# A nanobody against proteasome assembly chaperone 2

Our target was proteasome assembly chaperone 2 from Mortierellaceae.

Target sequence: MMIKEPIDAESGTLPAFESTLVVAFPDVLMAGPKILLSSAHATSQGTSIPAWSHFCTTPVPTNKRSTASATTTAPSASSNRKKRAEENAIRYSAVPAGGIGLLTITIAPPTNEQSSYLCEAIVHQARVSGTKRIVLVAASNFSSKVQDTHIVQLHQEGLLGLAALPKNVSLGDHVLSTFLTLLTYIDIPTTALVHPAKKGTNLRETRTIIESLTRALGMAIGGPASAEFSSDKAFNYNTSTSEEEASVESMMYL

Starting nanobody, numbered sequentially along the chain: QVQLVESGGGLVQAGGSLRLSCAASGFTPDFFYARWYRQAPGKEREWVAAILLLLGFTYYADSVKGRFTISRDNAKNTVYLQMNSLKPEDTAVYYCNVVSRNAGGRFGDYWGQGTQVTVSA

Computed backbone of the complex, before any changes:
């Protein structure tokens, strides 16, 4: 299926990106999102992008727990948490001193089609913003004998002392996999930093994974901007998507 | 199996116009990206234009910006390159490239055989 026409409207577009764009999608441990959202600039100056939240939501008005409750006029607490989480599903923070933008998606688009639309929107915004490189960070669902961060380089070279992701390994994270594959065909230098992870990883292993990813991210970014990321802050950052029944307020990290 | 067939090439005088087509058959669901490339004799293949097929965003090489328009027809599974104000330096074989997800969810890219465009002075 092909789209008829380009969308020329600027309404609902992503903000202008910096020269380096760091992107994190929901992953098995929410490690990428925690690393980005716990940064000083994301904590103090980040903004939600509500216009793009529809790529991360079901199009149908939904899930009225009210059919199970006595009243249909007041949304349930579960419905309000879902609405607030969806409104904050996409966040952007600029770190101008380093020319770095942090784009965090905390709710996976529910369909492959919506994932593809979101990925196209990010690629488009990167191109019109003049973004020179993209960096991805994730605790990704894949198997490897190497329990450390792996690197993928697109349109550039260098392993930064990391294991290369084997060519035939599939990442189980649908949005990340879609985005990385599209970037194979887009002429923007890209570095993906992925650590093998699975559901049920204990807290000690999770801390080790976040430490490895944060170190790798610092190496990929380089310079003073690498100090923006702290594994201790990332590990202690609480996201609502990793604890679906937890309070949405924990994403704000007080 | 995806097959791409380019058409619409030919001989045209400088200042003229041509419309290239790239018709896709055997396609399954997710088209992401279509591109036009060209290759003049003795030169490397160069990128001309691209379209992100779901949202329809378009991109152009500086040498063709303002003169060429990439577009698509959803009903015909076809990508077009409208070439206006043609110059002798636009003479090349033009190739269509399409990136799509197959039925198994894996991405691949596909190339047409090319169509000759010749612009006479």
């Amino acid at each position: 299926m092909m789209i008829k026409e380009p969308i020329d409207a600027e309404s609902g577009t992503l903000p202008a990106f910096e020269s380096t764009l760091v992107v994190a999608f929901p992953d098995v441990l929410m490690a990428g999102p925690k690393i980005l959202l716990s940064s000083a600039h994301a904590t103090s100056q980040g903004t939600s992008i509500p216009a793009w939240s529809h790529f991360c939501t079901t199009p149908v008005p939904t899930n009225k727990r009210s059919t199970a409750s006595a009243t249909t006029t007041a949304p349930s607490a579960s419905s309000n948490r879902k609405k607030r989480a969806e409104e904050n599903a996409i966040r952007y923070s600029a770190v101008p001193a380093g020319g770095i933008g942090l784009l965090t998606i905390t709710i996976a688009p529910p369909t492959n089609e919506q994932s593809s639309y979101l990925c196209e929107a990010i690629v488009h915004q990167a191109r019109v913003s003049g973004t020179k490189r993209i960096v991805l960070v994730a605790a990704s669902n894949f198997s490897s004998k190497v329990q450390d961060t792996h690197i993928v380089q697109l349109h550039q070279e260098g392993l930064l002392g990391l294991a290369a992701l084997p060519k035939n390994v599939s990442l189980g994270d649908h949005v990340l996999s879609t985005f990385l594959t599209l970037l194979t065909y887009i002429d923007i230098p890209t570095t993906a930093l992925v650590h093998p992870a699975k559901k049920g990883t204990n807290l000690r292993e999770t801390r080790t994974i976040i430490e490895s990813l944060t170190r790798a991210l610092g190496m990929a970014i380089g310079g003073p901007a690498s100090a923006e990321f702290s594994s201790d802050k990332a590990f202690n950052y609480n996201t609502s998507t990793s604890e679906e029944e937890a309070s949405v307020e924990s994403m704000m990290y007080l | 199996q995806v097959q791409l067939v380019e058409s619409g090439g030919g001989l045209v005088q400088a200042g003229g116009s041509l419309r290239l087509s790239c018709a896709a058959s055997g396609f399954t669901p997710d088209f992401f990206y279509a591109r036009w490339y060209r290759q003049a004799p003795g030169k490397e293949r160069e990128w001309v234009a691209a379209i992100l097929l779901l949202l329809g965003f378009t991109y152009y090489a500086d040498s063709v910006k303002g003169r060429f328009t990439i577009s698509r027809d959803n009903a015909k599974n076809t990508v077009y390159l409208q070439m206006n104000s043609l110059k002798p330096e636009d003479t090349a074989v033009y190739y269509c490239n399409v990136v799509s997800r197959n039925a198994g969810g894996r991405f691949g890219d596909y190339w047409g055989q090319g169509t000759q465009v010749t612009v006479s002075a």

Every structure and binding outcome here was computed, and none was measured.

## The contacts with target H124 and Y185

Round 1 paired F57G in the nanobody's CDR2 with D109Q in CDR3. F57 had rested against target H124, and D109 against target Y185. The variant was predicted to bind much more weakly than its parent, the best design so far. No reliable pose emerged, though glycine would leave H124 no side chain to lean on.

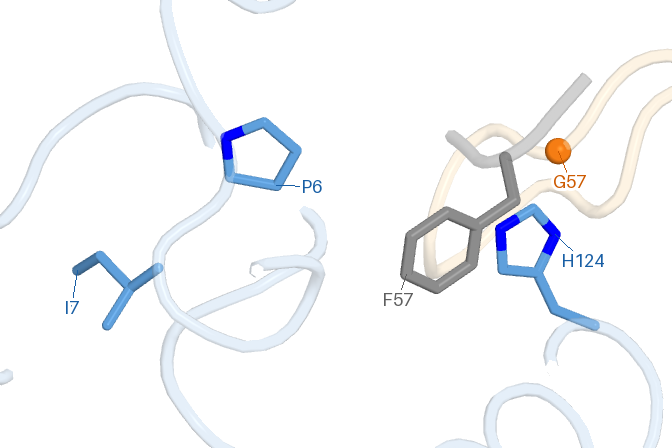
F57G near target P6, I7 and H124, with the old side chain gray, the new one orange and target residues blue. Here and below, any dashes link polar atoms that lie close in one sampled model; the text goes by what most predictions agree on, which may be fewer bonds.

Round 2 combined F57Q with Y33F in CDR1, where the tyrosine lay against target Y185 and I186. Predicted binding was again far weaker, with no trustworthy pose. Either the lost hydroxyl or the lost ring could have mattered.

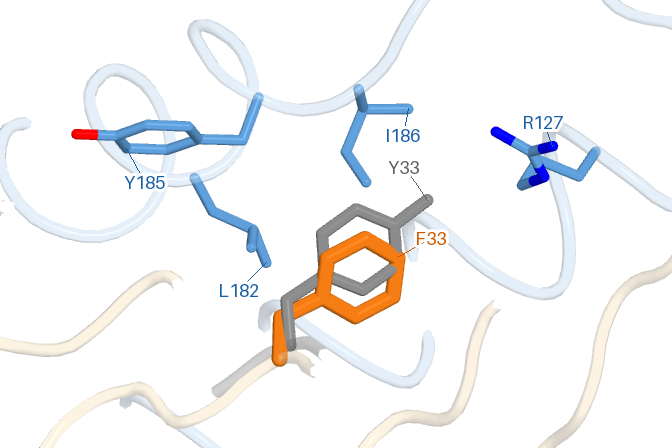
Y33F laid onto the earlier pose, with target L182, Y185 and I186.

Round 3 brought in positive charges with F31R and D109K. The CDR1 residue F31 had only grazed target E120. This variant was predicted to bind more weakly. K109 still met target Y185, but R31 found no steady partner, and the shifted pose separated binder F107 from target T178.

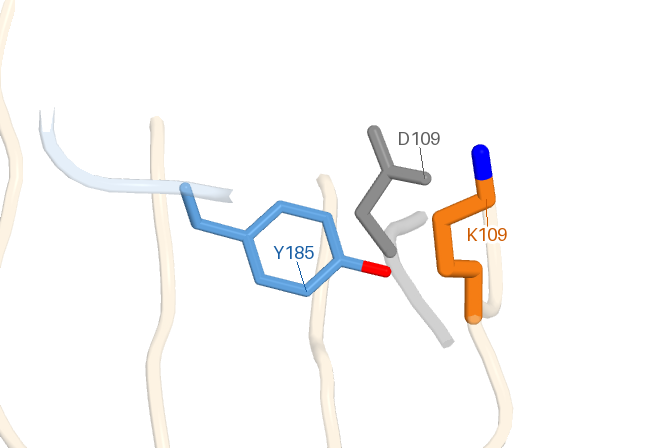
D109K beside target Y185.

## CDR1 and the CDR2 leucines

Round 4 tried Y33W with L55T. Binder L55 had covered target I7, Y117, E120 and A121. The prediction was weaker binding. In a shifted pose, W33 added target I3, while T55 gained a hydrogen bond to target E120 but lost I7 and A121. Perhaps that bond could not repay the lost hydrophobic cover.

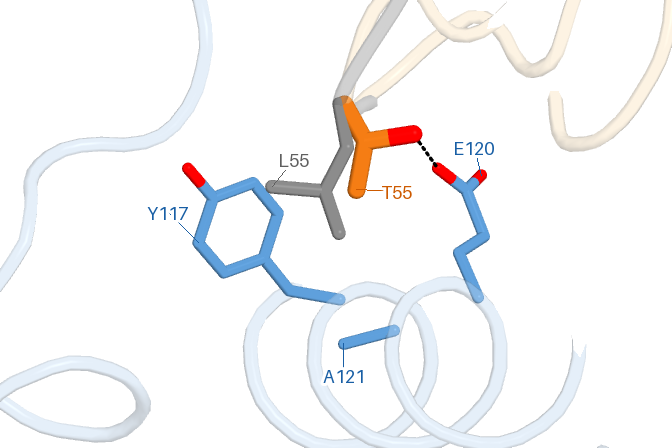
L55T with target Y117, E120 and A121, the old binder laid onto the new pose.

Round 5 made two leucines aromatic with L52Y and L55F. L52 had sat against target E120 and H124. The pair was predicted to bind much more weakly and could not be placed with confidence. The rings may have crowded the target's helix.

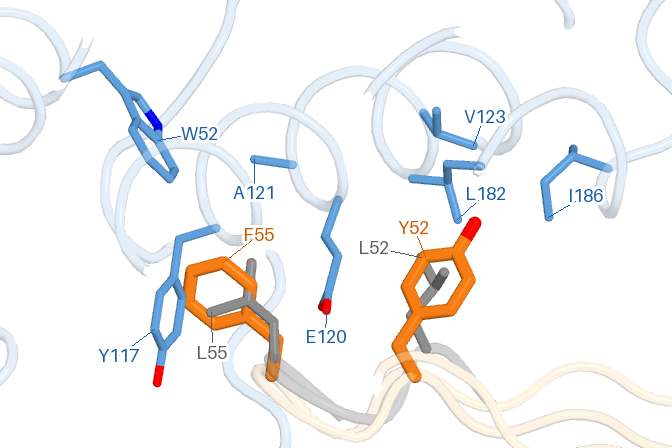
L52Y and L55F near target Y117, E120, A121 and V123.

Round 6 changed only the tyrosine beside target Y185 and I186, with Y33L. It was predicted to bind more tightly and became the parent. As the pose shifted, L33 kept target Y185 but left I186, and binder L52 left target H124. Those losses don't explain the gain, though a smaller hydrophobic side chain may have seated more easily.

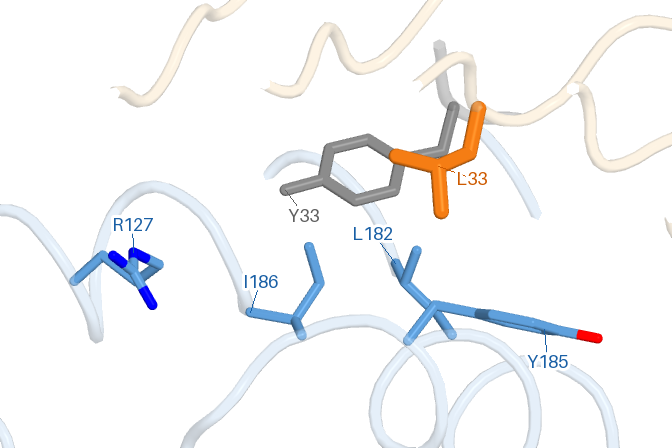
Y33L among target L182, Y185 and I186.

## The surface from target H124 to T181

Round 7 replaced two phenylalanines: F57H beside target H124, and F107G in CDR3, where the ring had met target T178 and T181. Tighter binding was predicted, and both mutations were carried forward. H57 lay against H124 and hydrogen-bonded to it, while G107 merely brushed T181. The pose moved, bringing binder F32 onto target T181, L33 onto target L182, and R35 into a hydrogen bond with target Y185's backbone. Histidine's polar ring plausibly suited H124, but neither mutation was tested alone.

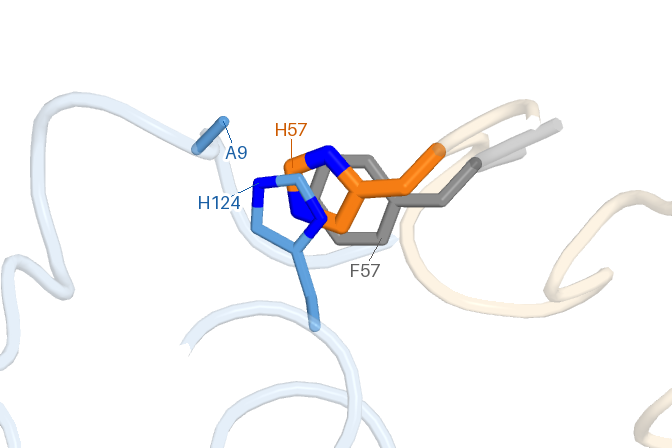
F57H with target A9 and H124.

Round 8 combined F32Y, L52S and Y59D. F32 had touched target T181 and L182, L52 target E120 and H124, and Y59 target R127 and H124, hydrogen-bonding to the latter. The result was predicted to bind far more weakly, with no dependable pose. Shrinking two CDR2 side chains may have removed too much packing.

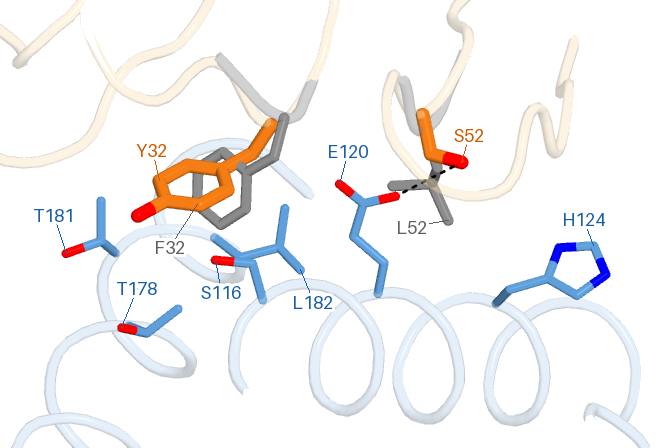
F32Y and L52S near target E120, H124, T181 and L182.

Round 9 tried L52F, L54I and G107N. L52 still lay on target E120 and H124, L54 on target M2, S116, Y117 and E120, and G107 just reached target T181. Much weaker binding was predicted. F52 added target V123 and I186, I54 traded target M2 for I3, and N107 skimmed target Y185. However, binder L53 lost its backbone hydrogen bond to target E120, and L55 left target W52. The new shapes may have disturbed the loop's fit.

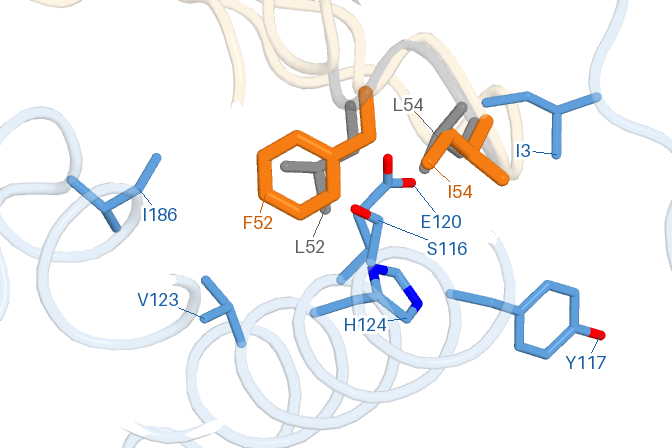
L52F and L54I with target Y117, E120, V123, H124 and I186.

## CDR3 and its surroundings

Round 10 tested D109W alone. The aspartate had lain against target Y185 and hydrogen-bonded to it through its backbone. The variant was predicted to bind much more weakly, and no convincing pose was found. Tryptophan was probably too bulky here.

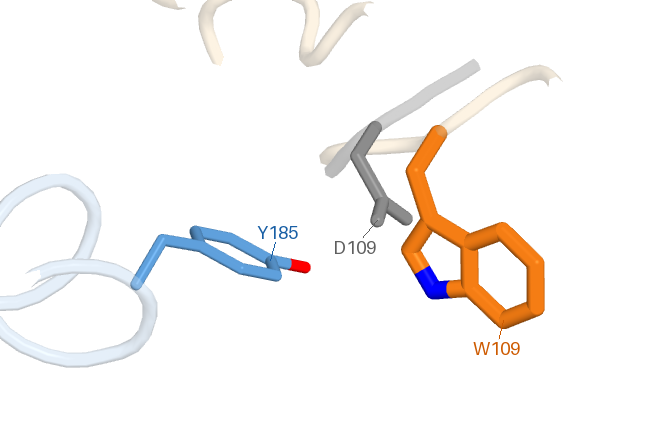
D109W near target Y185.

Round 11 introduced small hydroxyl side chains with F32T, G104S and G108S. F32 had rested on target T181 and L182, G104 had no steady contact, and G108 grazed target Y185. This design was predicted to bind more tightly and became the parent. T32 and S108 touched the target only lightly, but S104 hydrogen-bonded to target K167's backbone. In the shifted pose, binder R101 gained packing and a hydrogen bond with target H174, and L52 moved from target H124 to I186. Better anchoring of CDR3 may have helped, though no single mutation can be credited.

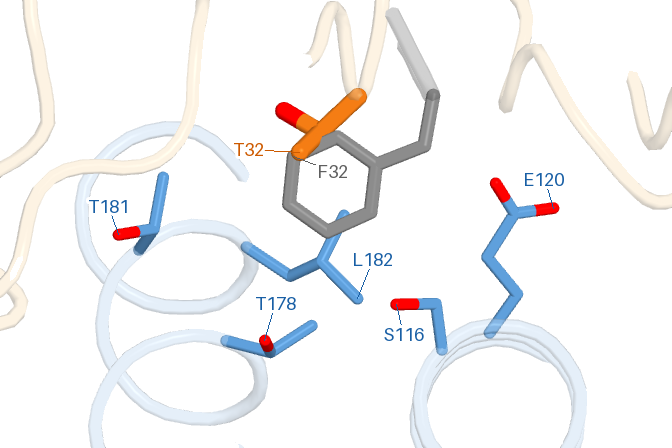
F32T near target E120, T181 and L182.

Round 12 paired A103Y with D109V. A103 had touched target S170 and shared a backbone hydrogen bond with target L171, while D109 remained on target Y185. The prediction was weaker binding. Y103 kept the bond but lost S170, and V109 still met Y185. Binder R106 left target V152 and gained a backbone hydrogen bond to Y185, suggesting that the loop had been displaced.

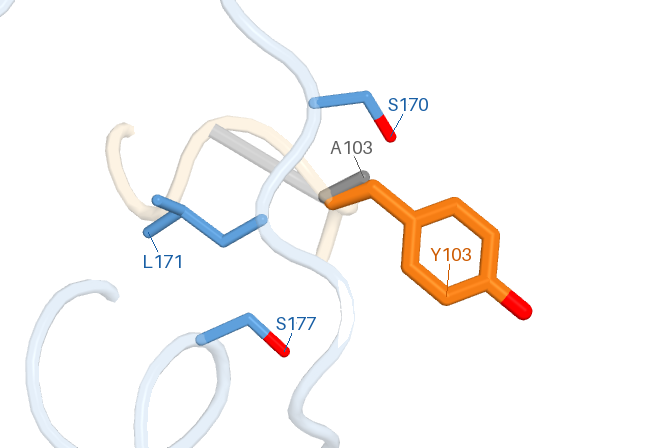
A103Y with target S170, L171 and S177.

## CDR3 along target L165 to T181

Round 13 combined S104A, R106N and G107P. S104 had bonded to target K167's backbone, and G107 brushed target T181 and Y185. R106 had lain on target V152 and K167, hydrogen-bonding to the backbone of target L165. The trio was predicted to bind far more weakly. P107 settled on T181, but A104 and N106 kept only glancing contacts. Binder A103 lost target S170 and L171, and R101 lost its bond to target S177, as though the loop's anchors depended on one another.

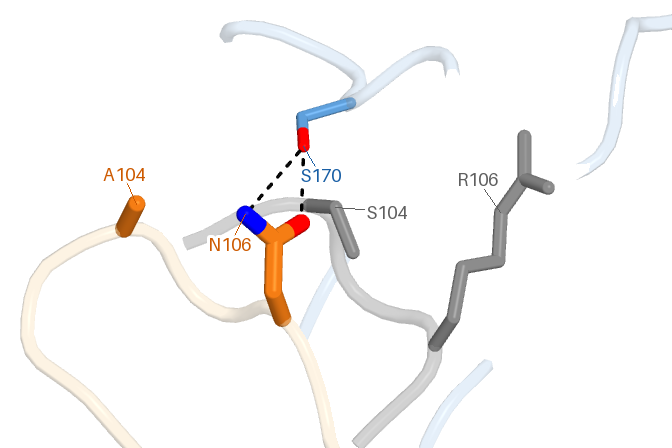
R106N and S104A near target S170, the old binder laid onto the new pose.

Round 14 tried L54Y, R101T and D109H. L54 had covered target S116, Y117 and E120, and D109 target Y185. R101 had run along target H174, S177, T178 and T181, hydrogen-bonding to H174 and S177. Predicted binding was much weaker. Y54 added target M2 and E113, and H109 kept Y185, but T101 reached only T178. Losing arginine's reach may have outweighed the additions.

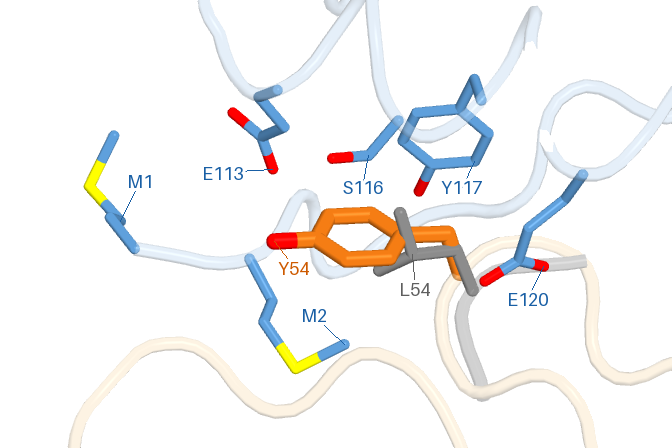
L54Y with target M2, E113, S116, Y117 and E120.

Round 15 made a single mutation, R106K, at the arginine that held target V152, L165 and K167. It was predicted to bind much more weakly. K106 only skimmed target N168 and T181, binder R101 lost its bond to target S177, and A103 left target S170. Since lysine kept the charge, arginine's flat, hydrogen-bonding guanidinium group was probably what mattered.

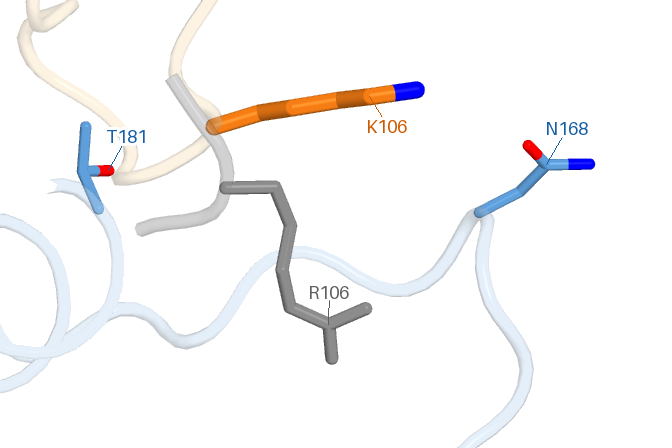
R106K near target N168 and T181, the old binder laid onto the new pose.

## What this target wants

The best design came from round 11, carrying F32T, Y33L, F57H, G104S, F107G and G108S. It had a confidently modelled interface and was predicted to bind much more tightly than the starting nanobody.

Its sequence: QVQLVESGGGLVQAGGSLRLSCAASGFTPDFTLARWYRQAPGKEREWVAAILLLLGHTYYADSVKGRFTISRDNAKNTVYLQMNSLKPEDTAVYYCNVVSRNASGRGSDYWGQGTQVTVSA

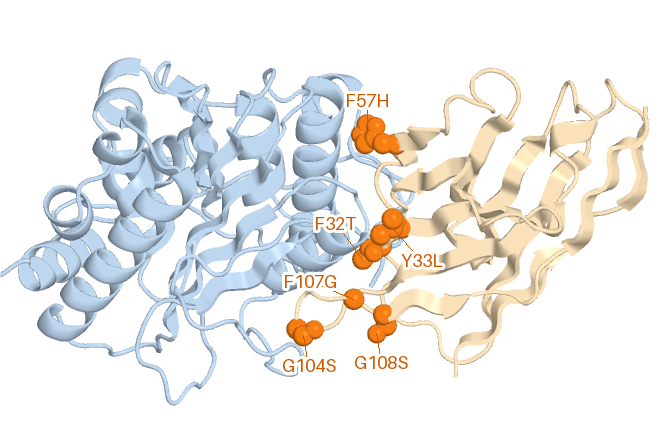
The final complex, target pale blue and binder pale orange, with side chains that differ from the start as orange spheres.

The predictions favored binder leucines at 52, 54 and 55 along the helix around target E120, which the CDR2 backbone also hydrogen-bonded. Beside target H124, they favored rings capable of hydrogen bonding, the binder's H57 and Y59. Target Y185 was best met by binder L33, together with R35, V99 and D109. In CDR3, they favored R101 reaching target H174 and S177, R106 reaching target V152, L165 and K167, and small residues at 103 and 104 against the target's loop.

The clearest things to avoid, each tested alone, were lysine at binder position 106 and tryptophan at 109. The predictions also went against every variant that replaced D109 or a CDR2 leucine at 52, 54 or 55, although most of those changes came with other mutations.